Designing a minibinder against a Rhizobium Imm6 family protein

The target is an immunity protein of the Imm6 family from Rhizobium.

Target sequence: MNLRTELTGLPPRKQARRLAAVAAFLLAHIAKSEIDATEAEAALAAIRGWGDGADLTGRYFSDLIYSEDERGTLRRLSEAAGKPSEDGWNALTTTTMYVAWLVFQETGEPMPSDVNEVGEDSLDLLDDQLAELG

Starting binder sequence: SKELAEEADNLLFPIIDLIYAIAGESGFNKGIRKSLDIVYDVVDEYPDDLEKLIEIKKEIKSTLEEILEKVREANAQ

Computed backbone of the complex, before any changes:
């Protein structure tokens, strides 16, 4: 399996639609050991929604990852989690960040530096992360 | 035709969705990775027979739906 090869030839919203399947799997993995998976559900809903044509902003996505709110974010949850859910949170963060990168490019919003470091090689990282969940 | 090509492409999405749903029940194992590779190879085997490709994709989709139902039932026991 090679997500970079499979996805980068597709329009961005179709890439997100494919990645919604990955996000749903990651939610299922996280939910096996986490009682509260609200942030994973929010990420899946955003990825699926944008892939289906919803008019979401890049900022909406980046706020899921590292907003200034007191509530947990994907970045914070992945840093705080222990095994077995840690790997799921890490992969979901990678997935959500990649979609954020696509959304910022479409909307033309000023791209945060962390998002700007994202590229197609993040899909290679995601491949490796998924392989470790087997 | 254009309609057949679009139908064949659109069937890929529910097939991929089902494979990852099964992975959610069983884990992202070597069988799941092989299944993803196989699904992409099917497109290459029928480059000029879109009706056959659609038929095969519908059969794959139906089989994956049955597998998912059975795995969920087993996990619910």
């Amino acid at each position: 399996m090679n997500l970079r090869t499979e996805l980068t030839g597709l329009p961005p919203r179709k890439q997100a639609r494919r990645l919604a399947a990955v996000a749903a799997f990651l939610l299922a993995h996280i939910a096996k050991s986490e009682i509260d998976a609200t942030e994973a559900e929010a990420a899946l809903a955003a990825i699926r929604g944008w892939g289906d044509g919803a008019d979401l902003t890049g900022r909406y996505f980046s706020d899921l990852i590292y907003s200034e709110d007191e509530r947990g974010t994907l970045r914070r949850l992945s840093e705080a989690a222990g095994k077995p859910s840690e790997d799921g949170w890490n992969a979901l963060t990678t997935t959500t960040m990649y979609v954020a990168w696509l959304v910022f490019q479409e909307t033309g919003e000023p791209m945060p530096s962390d998002v700007n470091e994202v590229g197609e090689d993040s899909l290679d990282l995601l491949d490796d992360q998924l392989a470790e969940l087997g | 035709s254009k309609e057949l090509a679009e139908e064949a492409d659109n069937l890929l999405f529910p097939i991929i969705d089902l494979i990852y749903a099964i992975a959610g029940e069983s884990g992202f194992n070597k069988g799941i990775r092989k299944s993803l590779d196989i699904v992409y190879d099917v497109v290459d085997e029928y480059p000029d027979d879109l009706e056959k490709l659609i038929e095969i994709k519908k059969e794959i989709k139906s089989t994956l739906e049955e597998i998912l139902e059975k795995v969920r039932e087993a996990n619910a026991q």

Every structure and binding outcome described here is computed, and none has been measured.

According to the prediction, the N29Y mutant binds the target worse than the parent sequence, meaning the best design so far, here the starting binder. N29 sits in the loop between the binder's first two helices and only grazes target G134. With tyrosine there, the binder has no reliable modelled placement, so the contacts cannot show what the larger side chain disturbs. The change is dropped.

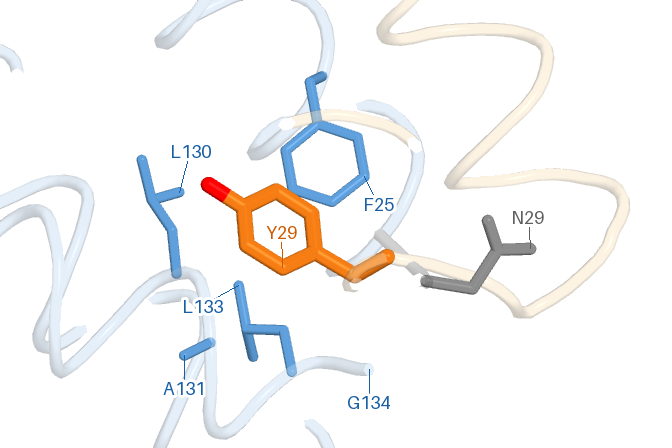
N29Y beside target F25, L130, A131, L133 and G134, with the old side chain in gray, the new one in orange and target residues in blue. Throughout, dashed lines are the polar contacts of just the one model drawn; the text counts only contacts that most of the models share.

The N29S change seems to hurt predicted binding too. Serine is small and polar, yet it also turns the light touch on target G134 into an uncertain pose, so bulk alone is an unlikely explanation. Asparagine may help shape the loop in this design, and it stays.

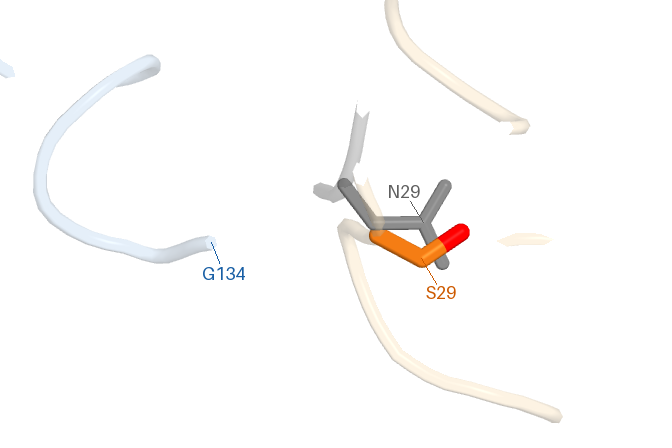
N29S with target G134.

K34E appears inconsequential for predicted binding. Neither lysine nor glutamate at this position in the binder's second helix makes a lasting contact with the target, which probably explains why a full charge reversal is tolerated. The parent sequence keeps K34.

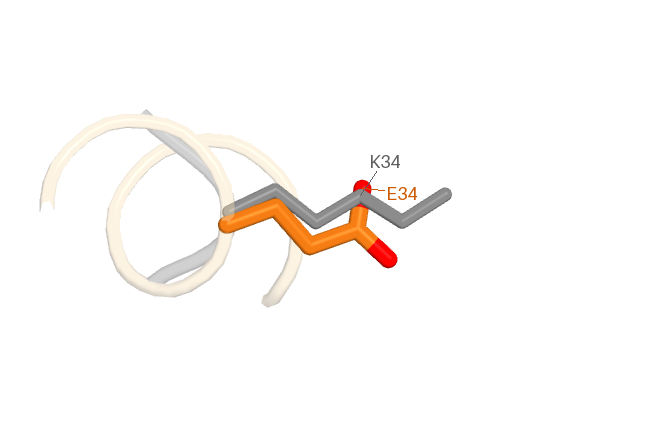
K34E, with no target residue near enough to be drawn.

The D17N mutant's predicted affinity for the target decreases. D17, in the binder's first helix, forms a salt bridge with target R17, whereas the mutant cannot be placed with any certainty. Asparagine keeps roughly the shape of aspartate but lacks its charge, suggesting that the charge matters here. D17 is retained.

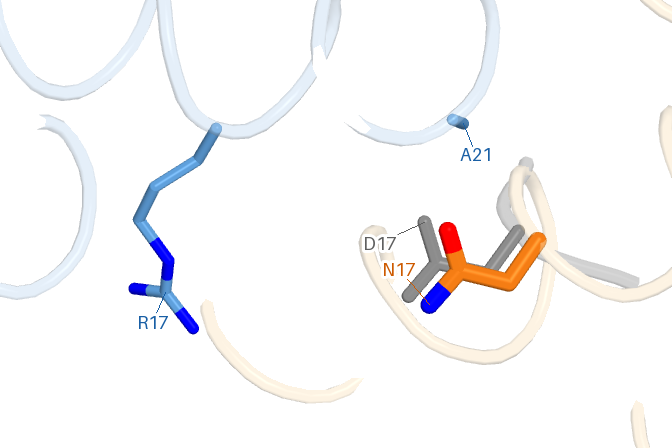
D17N with target R17 and A21.

The F13D mutant is predicted to bind far better than the parent sequence. F13, in the first helix, lies against target K14, R17 and R18, three positively charged side chains. Aspartate still rests against R17 and forms salt bridges with K14 and R18, while binder D37 gains packing against target M1. A ring can cover the nonpolar stems of lysine and arginine, but a carboxylate pairs with their charged tips, the likely source of the gain. This mutant becomes the parent sequence.

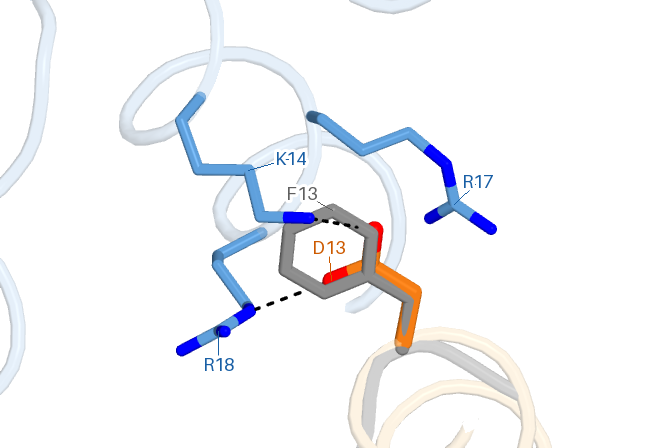
F13D with target K14, R17 and R18.

The Y40I change seems to weaken binding in the model. Y40, in the binder's second helix, rests against target E6, and isoleucine does the same, so the contacts do not explain the loss. The broad ring and its hydroxyl may suit this polar spot better than a short, branched hydrocarbon. Y40 stays.

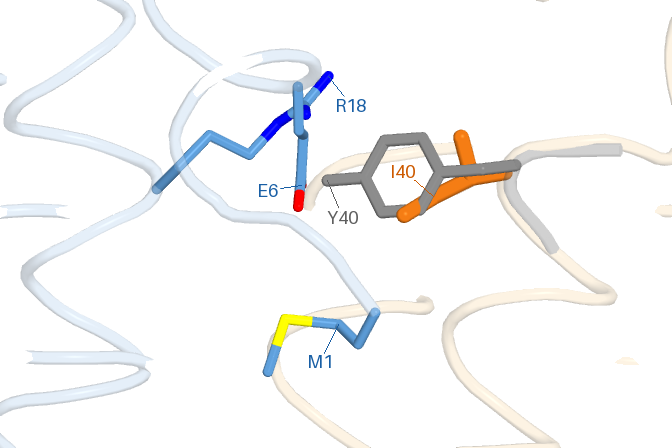
Y40I with target M1, E6 and R18.

D13Y appears detrimental to predicted binding. Tyrosine lies against target K14, R17 and R18, much as the original phenylalanine does, and both of aspartate's salt bridges disappear. This supports the reading that aromatic packing is a poor substitute for pairing with these charged groups, even when the ring carries a hydroxyl. D13 is kept.

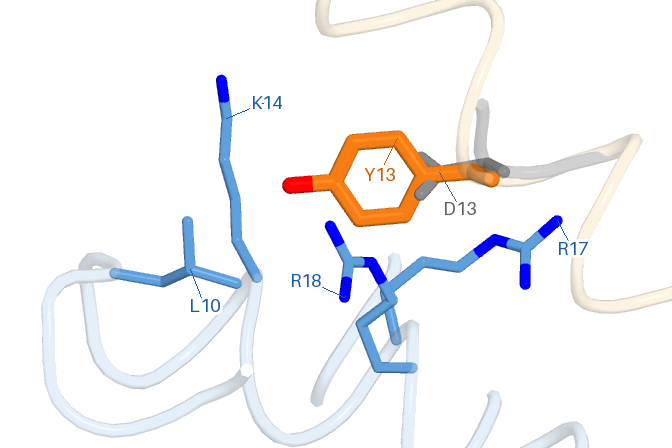
D13Y with target L10, K14, R17 and R18.

The A23G mutant's computed affinity is about maintained. A23, in the first helix, sits against target F25, which glycine hardly reaches. Nearby contacts rearrange: binder N29 and I32 now meet F25, and N29 hydrogen bonds to the backbone of target L133. Meanwhile binder F28 leaves target F25 and L130, and binder L36 leaves target M1. The gains and losses may roughly cancel, and the parent sequence keeps A23.

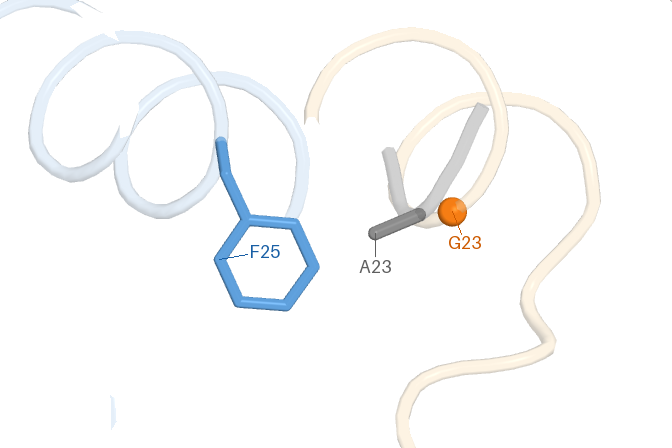
A23G with target F25.

According to the prediction, the P14D mutant binds better than the parent sequence. Both proline and aspartate only brush target R17, so direct contact does not account for the improvement. The new interaction is a salt bridge from binder D9 to target R18. Proline lacks the backbone hydrogen that a helix needs, and replacing it may let the first helix settle and bring D9 into reach. Extra negative charge near the target's basic patch could also contribute. The change is carried forward, giving a parent sequence with F13D+P14D.

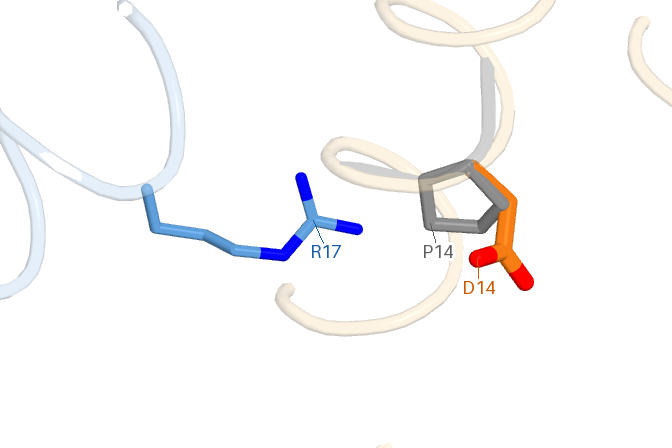
P14D with target R17.

The N29Y change, made on this new parent sequence, seems to do little to predicted binding. Where asparagine just grazes target G134, tyrosine lies against target F25, H29, L133 and G134 and hydrogen bonds to H29. Binder I32 also reaches target F25, and binder R33 meets target M1 and hydrogen bonds to its backbone. However, binder F28 loses its packing against target M1, F25 and L130, so one aromatic residue appears to take over from another. The same change is unfavorable in the starting binder, which shows that its effect depends on the rest of the sequence. N29 stays.

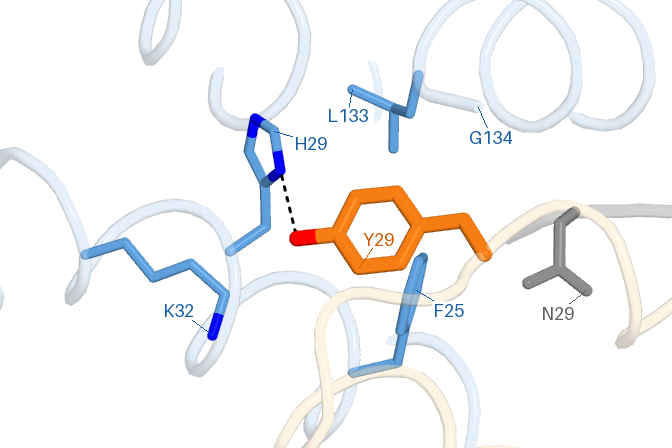
N29Y with target F25, H29, K32, L133 and G134.

D13Q appears to make little difference to predicted binding. Glutamine gives up the salt bridges to target K14 and R18, but it lies along R17 and R18 and hydrogen bonds to R18. Binder L12 loses its packing against R18. A neutral side chain that can bond to this arginine may therefore be enough at position 13, at least with D9, D14 and D17 supplying negative charge nearby. With no clear gain, D13 remains.

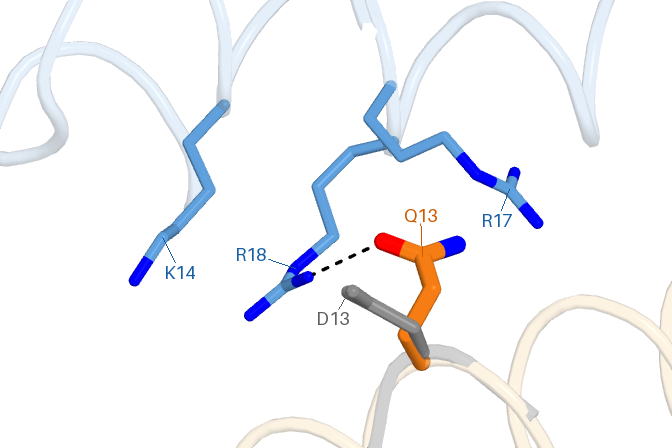
D13Q with target K14, R17 and R18.

The Y20I mutant's predicted affinity falls sharply. Y20, in the first helix, covers a nonpolar patch made of target A21, V22 and F25. With isoleucine the binder shifts, and the new side chain meets target A20, A21, A24 and R48. Binder I16, A23 and F28 find new contacts with target A21, A24 and A28, respectively. The shift costs the salt bridge from binder D13 to target K14, the packing of binder A23 against target F25, and the hydrogen bond from binder G24 to target K32. The large ring seems to hold the helix in register in a way that hydrophobicity alone does not. Y20 is retained.

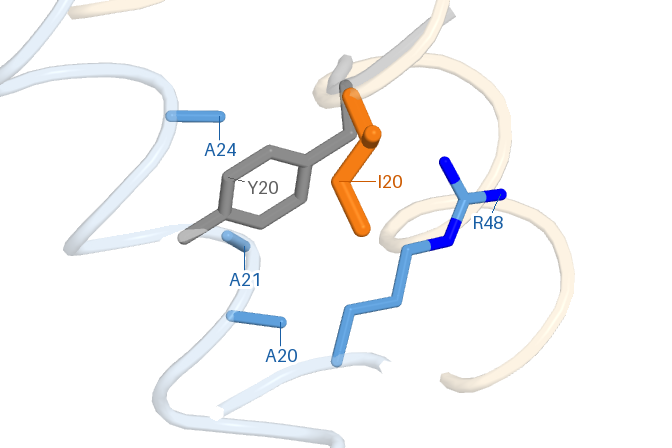
Y20I with target A20, A21, A24 and R48, with the old binder overlaid on the new pose.

The L12Q mutant is predicted to bind about as well as the parent sequence. L12, in the first helix, rests against target R18, while glutamine makes only glancing contact. That packing appears to contribute little, perhaps because binder D9 and D13 already engage the same arginine. L12 stays.

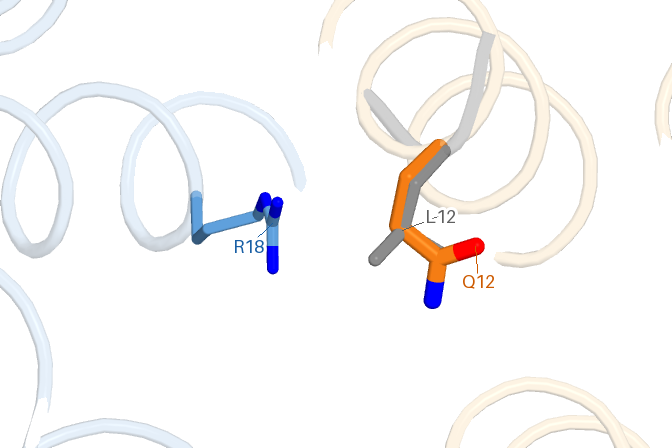
L12Q with target R18.

The G24F change seems to hurt predicted binding badly. G24, in the first helix, hydrogen bonds through its backbone to target K32. Phenylalanine instead lies against target F25, A28 and K32, while binder A23 loses target F25 and binder F28 loses target M1 and F25. The added ring probably crowds a place where the binder needs to approach closely, and it may also disfavor a backbone shape that glycine adopts easily. G24 is kept.

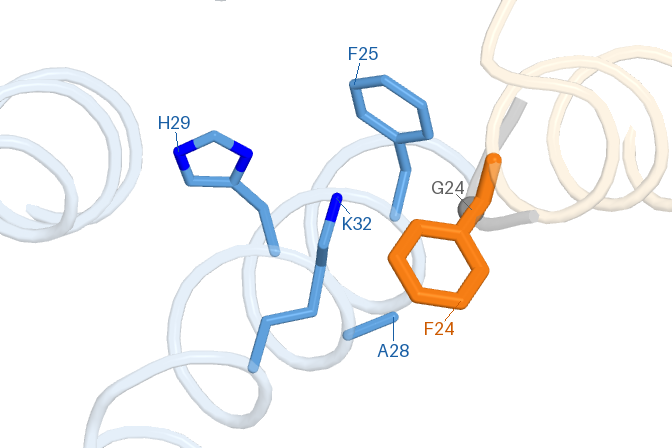
G24F with target F25, A28, H29 and K32.

D13S appears detrimental to binding in the model. Serine scarcely reaches target R17 and R18, and the salt bridges to K14 and R18 are gone. Set beside the glutamine result, this suggests that being polar is insufficient: the side chain must also reach far enough to bond with the basic patch. D13 stays.

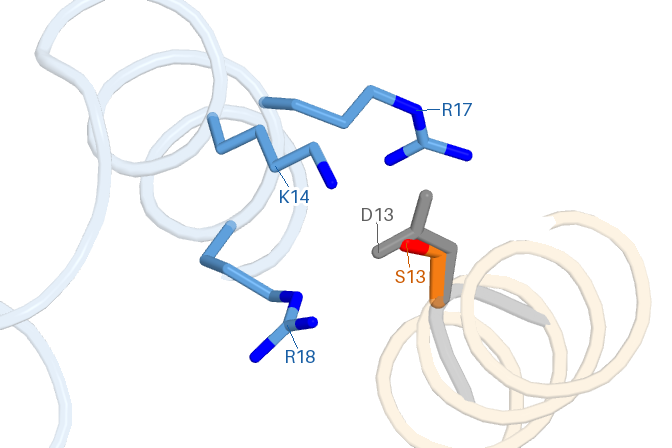
D13S with target K14, R17 and R18.

The A23V mutant's computed affinity drops steeply. Alanine fits against target F25, but with valine no dependable pose emerges, so there are no new contacts to compare. Since glycine is tolerated here, the likely problem is too little room for a branched side chain. The change is dropped.

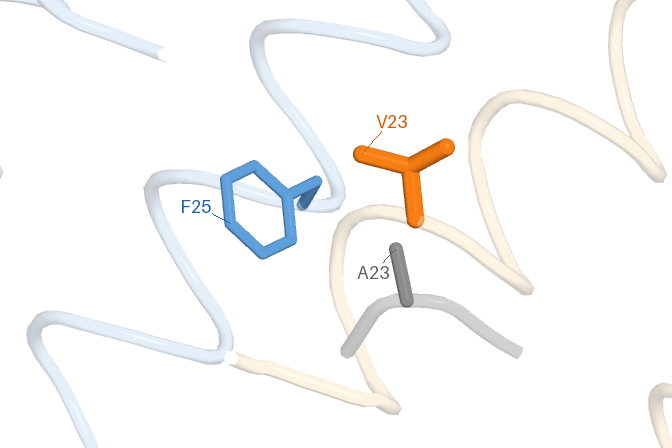
A23V with target F25, with the mutant overlaid on the earlier design's pose.

The best design overall carries F13D+P14D. It is predicted to bind far better than the starting binder, and its interface is modelled with confidence.

Final binder sequence: SKELAEEADNLLDDIIDLIYAIAGESGFNKGIRKSLDIVYDVVDEYPDDLEKLIEIKKEIKSTLEEILEKVREANAQ

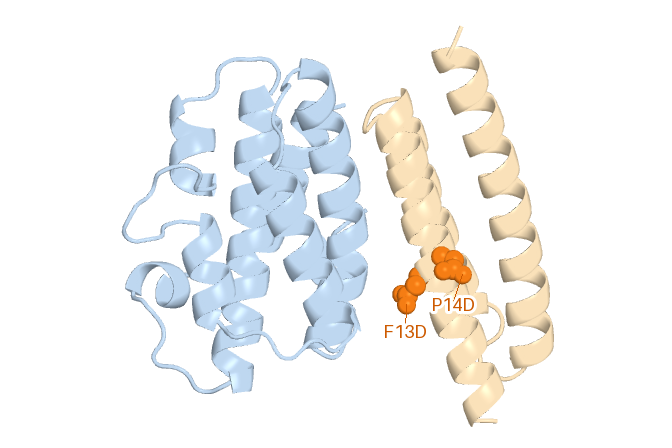
The final complex, with the target in pale blue, the binder in pale orange and the side chains that differ from the start as orange spheres.

The predictions favor a binder whose first helix presents acidic side chains to target K14, R17 and R18. In the final design, binder D9 and D13 each pair with K14 and R18, and binder D17 pairs with R17. Position 17 prefers aspartate to its neutral amide. Position 13 accepts aspartate or glutamine, while aromatic rings and serine fare worse. Position 14 does better with aspartate than with proline, despite making little contact.

Farther along that helix, the predictions favor the ring of Y20 over target A21, V22 and F25, followed by alanine or glycine at binder position 23 and glycine at 24, whose backbone bonds to target K32. The changes most to avoid are isoleucine at 20 and added bulk at 23 or 24. Beyond the helix, binder F28 covers target M1, F25 and L130, and binder L36 and D37 also meet M1, though none of these three is tested directly. Y40 is preferred to isoleucine against target E6. Binder positions 12 and 34 tolerate the changes tried, while enlarging position 29 adds contacts of its own without improving predicted binding.